Researcher: The target is endoribonuclease YbeY from unclassified Candidatus Omnitrophota: MKIIIKNLQKKIPINPKRIKSAVLKALSSPHASLKYNKTIKEGRGEITFCFVNDKKIKSLNREFLHKNYSTDVLSFDFSTQGKEIFADVVISTDTAVRNATIYKTSSLYEVYLYVVHGTLHLLGYDDKTKEQRKIMDQKAKEILKYVITKD

The starting design is a 66-residue minibinder: MSRREEALEFIKRMLKEAVKRGVMTPEQADNYYKSNAVILELLSEEEGFELFKERVERLRRLLERQ

Computed backbone of the complex, before any changes:
């Protein structure tokens, strides 16, 4: 799996090794492995993470989306289902700072949460129902504990 | 026509072919197009076009397998 990281903001220090670790841990999830197991083991696929400010993500959201709701993450998934993951994920660090205040967490925690949630969604985890959101949130928190303790 | 506009027109034709051959769904092709518009806007011209060229090559190889 090729993980490309483009840091286009300076408010939050982005550690590429820790971002890659979080993504790789999410990709090793047992349920997700059933869909993409062969291609992940072969090192196939590509995800690009772009970290930007609110101005940039709002501009992209306005241009490419019909409604202007939450702009913390934009995802462009062009994966071949059951074969190869291929996607771009754009993350607003300004939103991470605001949400850290609201939820009484750290800005880095929110960034890692957005990375993990974006990755799980690419793997087929859903968040359309309350029950599905609970499952996704539980998995994401498990992965985040691993990433944080590997400091 | 700008370099970005020329690149997007080029990949648009490749994506139309990919959909026609059933290699991509229309939704996947739309996301691929938007993704390239995003990287060419956000990244420096050098970095953006380097990544764009890699994606064109990947798409070319995908089309060749059909």
């Amino acid at each position: 799996m090729k993980i490309i990281i483009k840091n286009l903001q300076k408010k939050i220090p982005i550690n590429p090794k820790r971002i890659k670790s979080a993504v790789l841990k999410a990709l090793s999830s047992p349920h997700a492995s059933l869909k993409y197991n062969k291609t992940i083991k072969e090192g196939r696929g590509e995800i690009t993470f772009c970290f930007v400010n609110d101005k940039k993500i709002k501009s992209l959201n306005r241009e490419f989306l019909h409604k202007n709701y939450s702009t913390d993450v934009l995802s462009f998934d062009f994966s071949t289902q059951g074969k190869e993951i291929f996607a771009d994920v754009v993350i607003s660090t300004d939103t991470a700072v605001r949400n850290a205040t609201i939820y009484k967490t750290s800005s880095l925690y929110e960034v890692y949460l957005y990375v993990v949630h974006g990755t799980l969604h690419l793997l087929g985890y859903d968040d359309k129902t309350k029950e599905q959101r609970k499952i996704m949130d539980q998995k994401a928190k498990e992965i985040l504990k691993y990433v944080i303790t590997k400091d | 026509m700008s370099r970005r506009e020329e690149a997007l027109e080029f990949i648009k034709r490749m994506l139309k072919e990919a959909v026609k051959r059933g290699v991509m769904t229309p939704e996947q092709a739309d996301n691929y197009y938007k993704s390239n518009a995003v990287i060419l806007e956000l990244l420096s011209e050098e970095e953006g076009f380097e990544l764009f060229k890699e994606r064109v090559e990947r798409l070319r190889r995908l089309l060749e397998r059909q």

How does it sit?

Modeller: All structures and outcomes here are computed predictions, untested by experiment. The binder's second helix lies across target L60, F64, F76 and F78. The following loop touches target K6 and L8, and the third helix forms salt bridges with target K2, K6, E84 and D88.

Researcher: In helix 2, binder N31 hydrogen-bonds to the target's D77 backbone and rests against D77 and F78. Is N31D likely to make the binder stickier?

Modeller: No, likely unchanged. Aspartate keeps the backbone bond, which may be what matters, and touches target F76. The starting design remains the parent sequence, on which the next step builds.

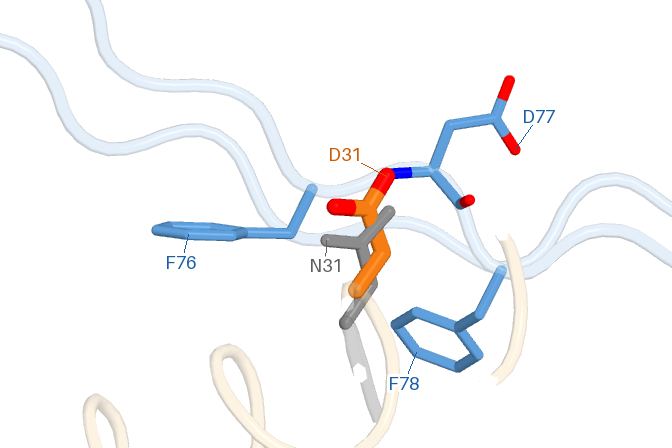
N31D beside target F76, D77 and F78, with the old side chain gray, the new orange and target residues blue. These views use one predicted model apiece and draw its polar contacts as dashes; the text goes by what most predictions agree on, which may be fewer bonds.

Researcher: Also in helix 2, Y32 touches target F78, and V38 meets target L60, F64 and F76. Is Y32I/V38L beneficial, detrimental or neutral?

Modeller: Detrimental, by prediction. Binder I32 still touches target F78, while L38 trades target F64 for V90, and R55 gains a salt bridge to target E46. Either the lost aromatic ring or the longer leucine could spoil the fit.

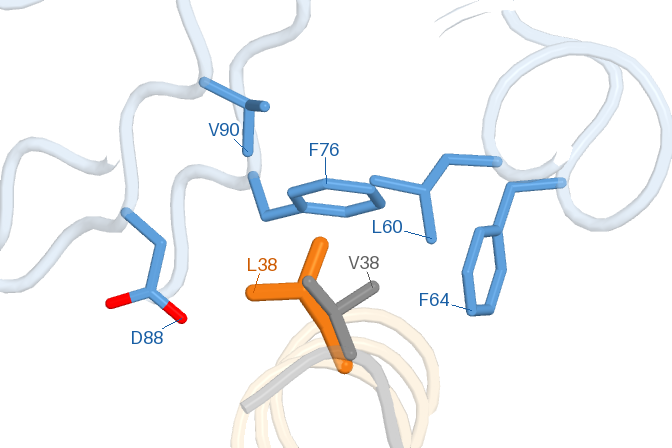
V38L among target L60, F64, F76 and V90.

Researcher: Binder K34 lies against target F64 and F76, bonding to the F64 backbone. In helix 3, R55 hydrogen-bonds to target T48 and pairs with D88. Will K34Q/R55Q let the binder engage more strongly?

Modeller: No, far less strongly in the prediction, with no reliable bound arrangement. Glutamine is shorter and uncharged, so losing the salt bridge is a plausible cause, though this step cannot separate the substitutions.

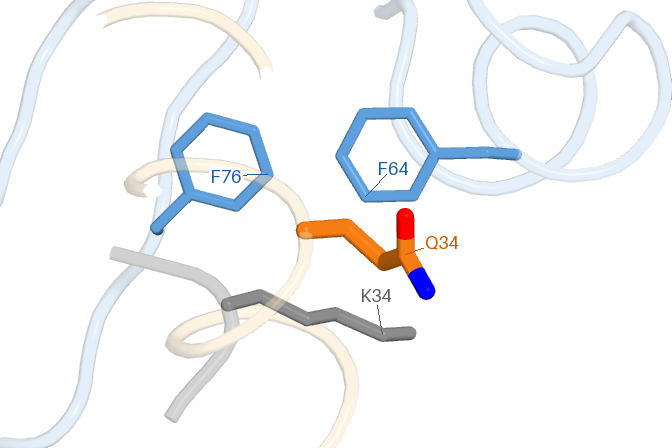
K34Q beside target F64 and F76.

Researcher: S35, in helix 2, touches target F78 and hydrogen-bonds to D88. I'm considering ordering S35G. Does it bind better or worse?

Modeller: Better; predicted binding improves, and this becomes the parent sequence. Glycine only grazes target F76 and D88, so its contacts don't explain the gain. Removing the side chain may let the helix settle more comfortably.

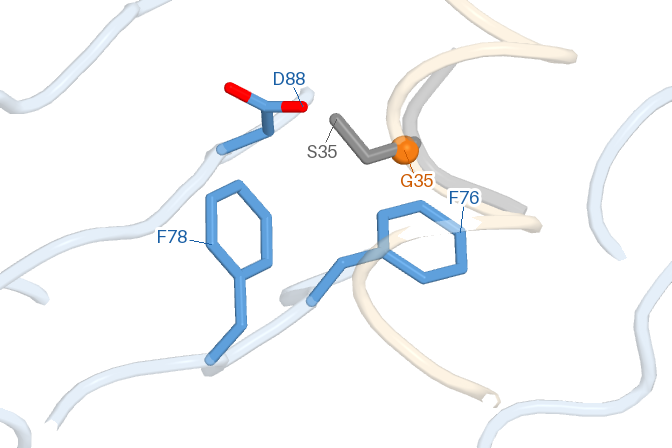
S35G near target F76, F78 and D88.

Researcher: L42, ending helix 2, now nestles among target L8, C50, V52, K56, L60 and V90. What's the likely effect of L42F?

Modeller: Likely a large loss in binding. Phenylalanine keeps the other neighbours but loses target C50 and V90, suggesting that the rigid ring cannot enter this mostly hydrophobic pocket as leucine does.

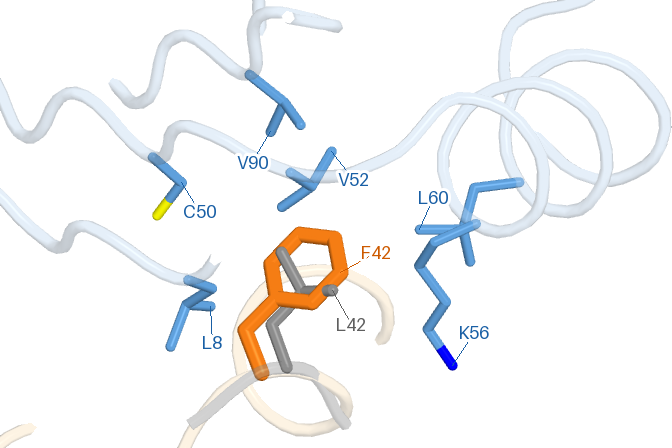
L42F among target L8, C50, V52, L60 and V90.

Researcher: In helix 3, E47 pairs with target K6, while R58 pairs with target E84 and leans on F86. Is E47K/R58Y likely to be stickier?

Modeller: No, likely less sticky. Binder K47 has no stable partner, and Y58 keeps target F86 but offers E84 only a hydrogen bond. Both positions give up charge pairing, and either could account for the drop.

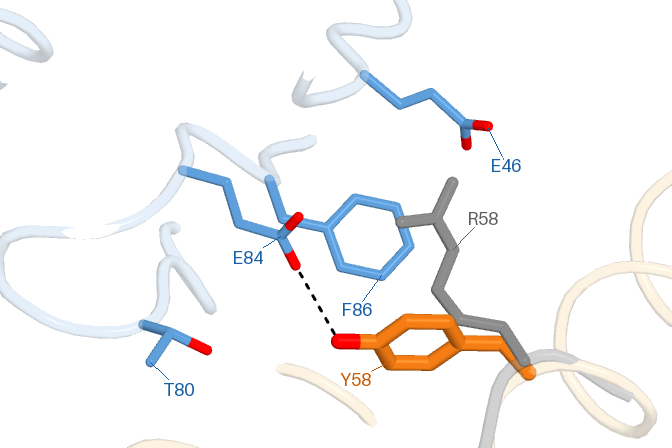
R58Y near target E84 and F86.

Researcher: Binder K34 still lies against target F64 and F76. Which label fits K34W: beneficial, detrimental or neutral?

Modeller: Neutral, as modelled. Tryptophan touches the same rings, while binder N31 loses target F78. Lysine's hydrocarbon stem may already supply enough packing, and it stays in the parent sequence.

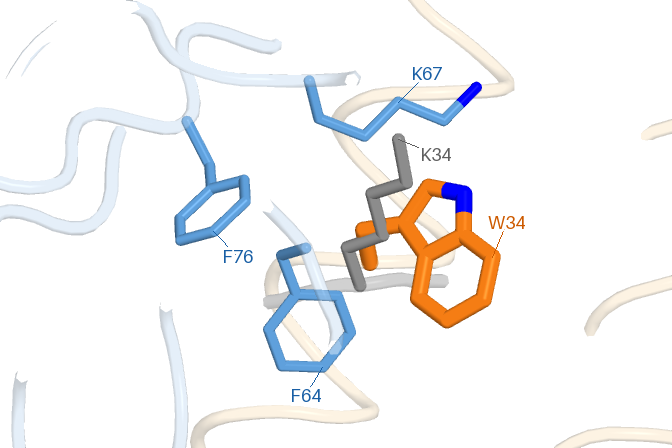
K34W beside target F64, K67 and F76.

Researcher: Back at binder N31, with its bond to the target's D77 backbone and its F78 contact, will N31K give stronger engagement?

Modeller: No, weaker engagement is expected. Lysine still touches target D77 but loses the backbone bond and F78. A short polar side chain probably suits that bond's geometry better.

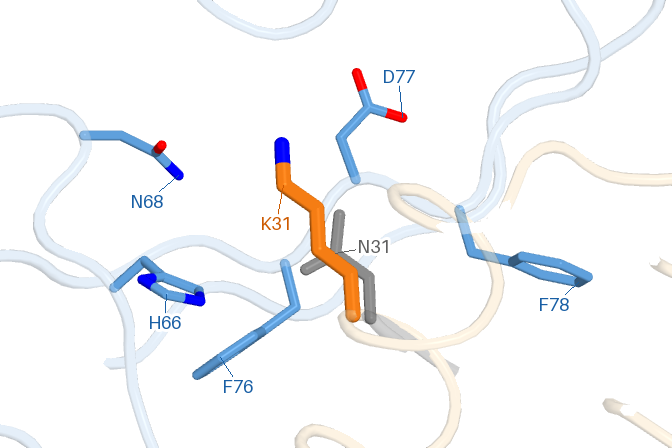
N31K near target F76, D77 and F78.

Researcher: N31D/L43K changes that same asparagine and the binder's loop leucine, which touches target K6 and L8. If I order it, should I expect better or worse binding?

Modeller: Much worse; predicted binding drops sharply. Binder D31 only brushes target F78, and K43 scarcely reaches target I4, K6 and T48. Binder K34 leaves target F64 and F76 for L65, and Q28 loses its bond to the target's S79 backbone. N31D alone was neutral, which points to the charged loop residue, although that comparison preceded S35G.

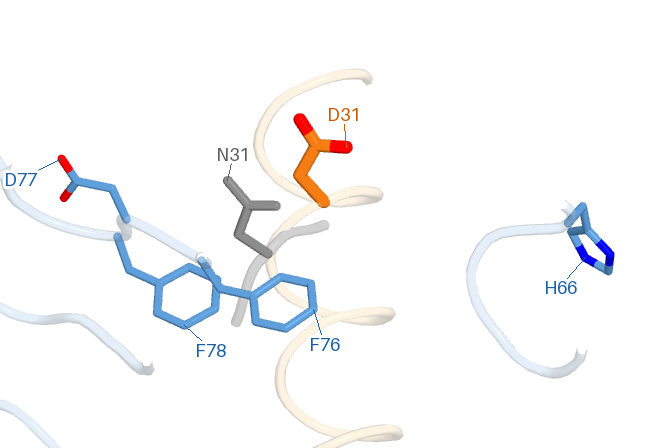
N31D near target H66, F76, D77 and F78.

Researcher: R13, in helix 1, has no lasting target contact, while L43 sits against target K6 and L8. What's the likely effect of R13G/L43F?

Modeller: Likely a gain in binding, and both substitutions join the parent sequence. Binder F43 lies across target I4, K6 and T48. Binder I39 now touches target T48, L51 reaches target I4, and E41 pairs with target K56, while E54 no longer sits near the like-charged target E46. A broad ring plausibly suits this strand surface, but its contribution isn't separated from glycine's.

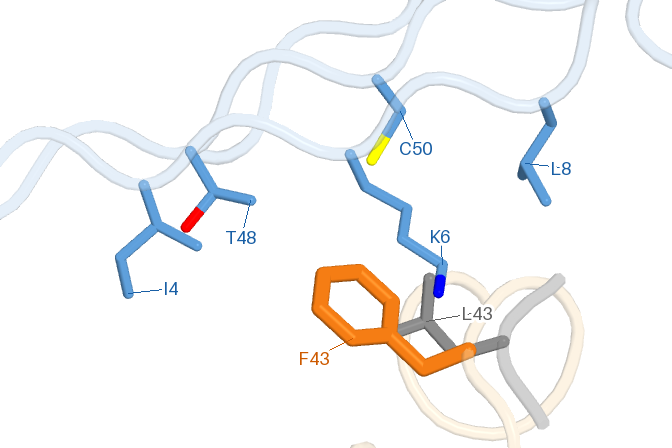
L43F beside target I4, K6, L8 and T48.

Researcher: In helix 2, V38 meets target L60, F64 and F76, and I39 touches target T48 and D88. Is V38K/I39K likely to be stickier?

Modeller: No, likely far less sticky, and the binder has no dependable placement. Burying charge against a largely hydrophobic surface is probably costly, though neither lysine can be singled out.

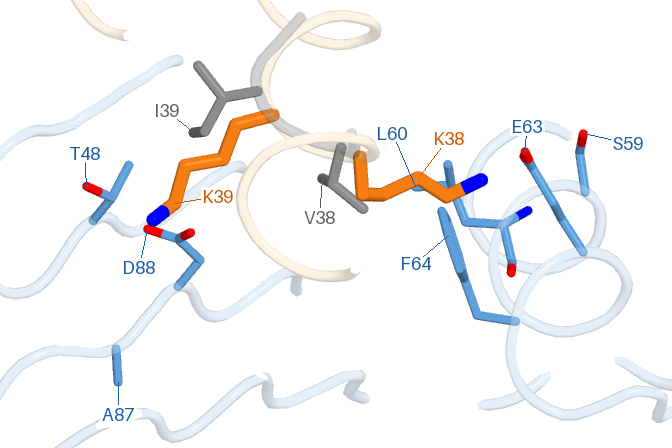
V38K/I39K laid onto the parent sequence's pose, near target T48, L60, F64 and D88.

Researcher: E41, in helix 2, has its salt bridge to target K56. Is E41R beneficial, detrimental or neutral?

Modeller: Predicted to be detrimental. Arginine pairs with target E63 instead and touches L60, but binder I39 loses target T48, and E54 again approaches target E46. The new pairing may shift the binder unfavorably.

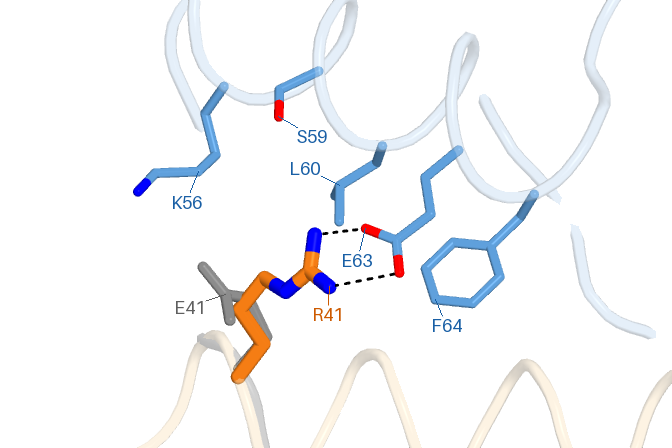
E41R near target K56, L60 and E63.

Researcher: Q28, early in helix 2, touches target F78 and hydrogen-bonds to T80 and the S79 backbone. Will Q28R/E41R, which also replaces the partner of target K56, engage more strongly?

Modeller: No, less strongly, as computed. Binder R28 keeps target F78 and the S79 bond but loses T80, and Y32 gains target F86. The changes seen with E41R recur, so that substitution may suffice to explain the loss.

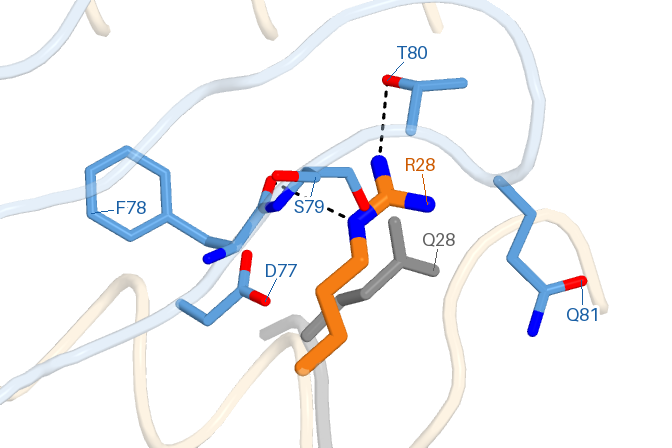
Q28R beside target F78, S79 and T80.

Researcher: R65, at the end of helix 3, makes no persistent target contact. Before I order R65E, does it bind better or worse?

Modeller: Neither; predicted binding is about the same. Glutamate also finds no partner, presumably being too distant to matter. The parent sequence stays.

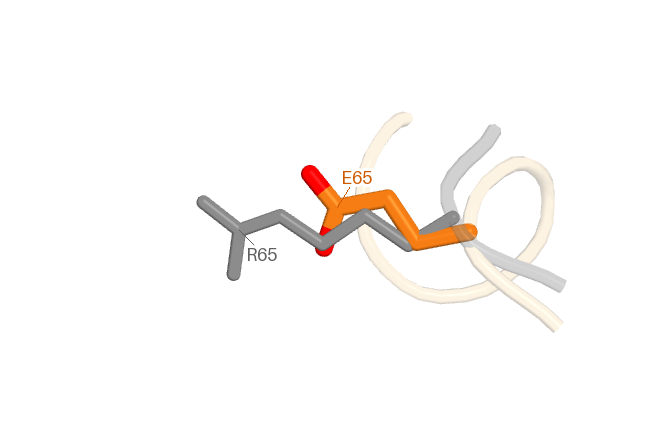
R65E, with no target residue close enough to draw.

Researcher: L51, in helix 3, rests on target I4. What's the likely effect of L51I?

Modeller: Likely no real change, so leucine stays. Isoleucine keeps that contact, although binder E54 moves near target E46. Either hydrophobic shape seems adequate.

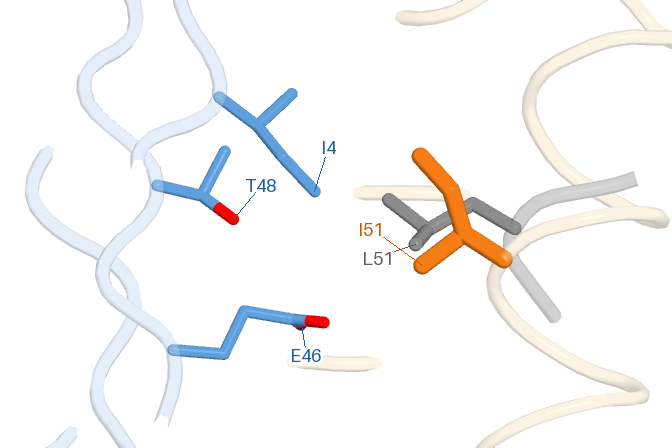
L51I near target I4, E46 and T48.

Researcher: Binder R55 now pairs with target E46 and D88 and hydrogen-bonds to T48. Is R55F likely to make the binder stickier?

Modeller: No, likely much less sticky, with no trustworthy docked arrangement. Phenylalanine offers neither charge nor side-chain hydrogen bonds, probably leaving the acidic patch unsatisfied. That also fits the K34Q/R55Q result.

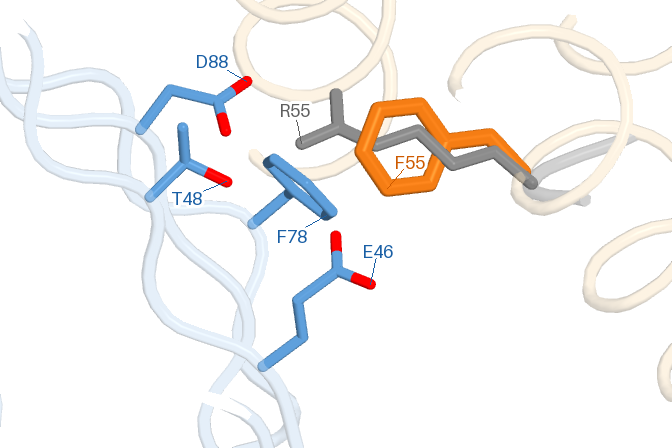
R55F laid onto the parent sequence's pose, near target E46, T48 and D88.

Researcher: Which design is best overall?

Modeller: The R13G/S35G/L43F design has a confidently modelled interface and is predicted to bind far better than the start: MSRREEALEFIKGMLKEAVKRGVMTPEQADNYYKGNAVILELFSEEEGFELFKERVERLRRLLERQ

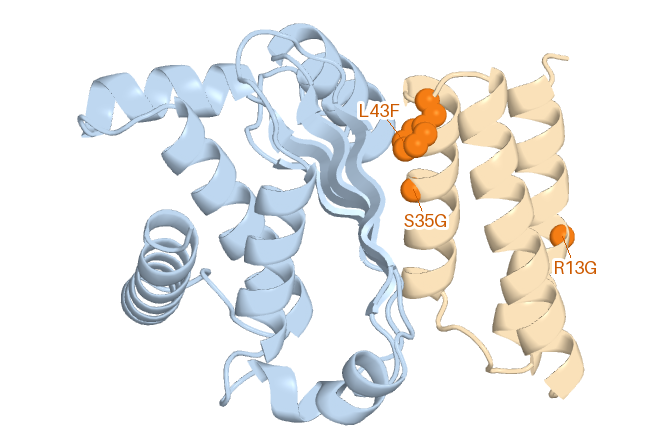
The whole final complex, with the target pale blue, the binder pale orange and side chains that differ from the start as orange spheres.

Researcher: What does this target want from a binder?

Modeller: The predictions favor a closely fitted hydrophobic centre: binder V38 against target L60, F64 and F76, I39 beside target T48, and L42 in the pocket around target V52. On the binder, they prefer glycine to serine at 35 and support phenylalanine at 43, though only tried alongside R13G.

Around that centre, they favor a short hydrogen-bonding residue at binder 31, glutamate at 41 facing target K56, and arginine at 55 facing target E46 and D88. Binder Q28, E47 and R58 look worth keeping, on the weaker evidence of paired substitutions, while 34, 51 and 65 tolerate some change.

They argue against a bulky ring at binder 42, lysine at 31 or within the hydrophobic centre, reversing the charge at 41, and removing it at 55.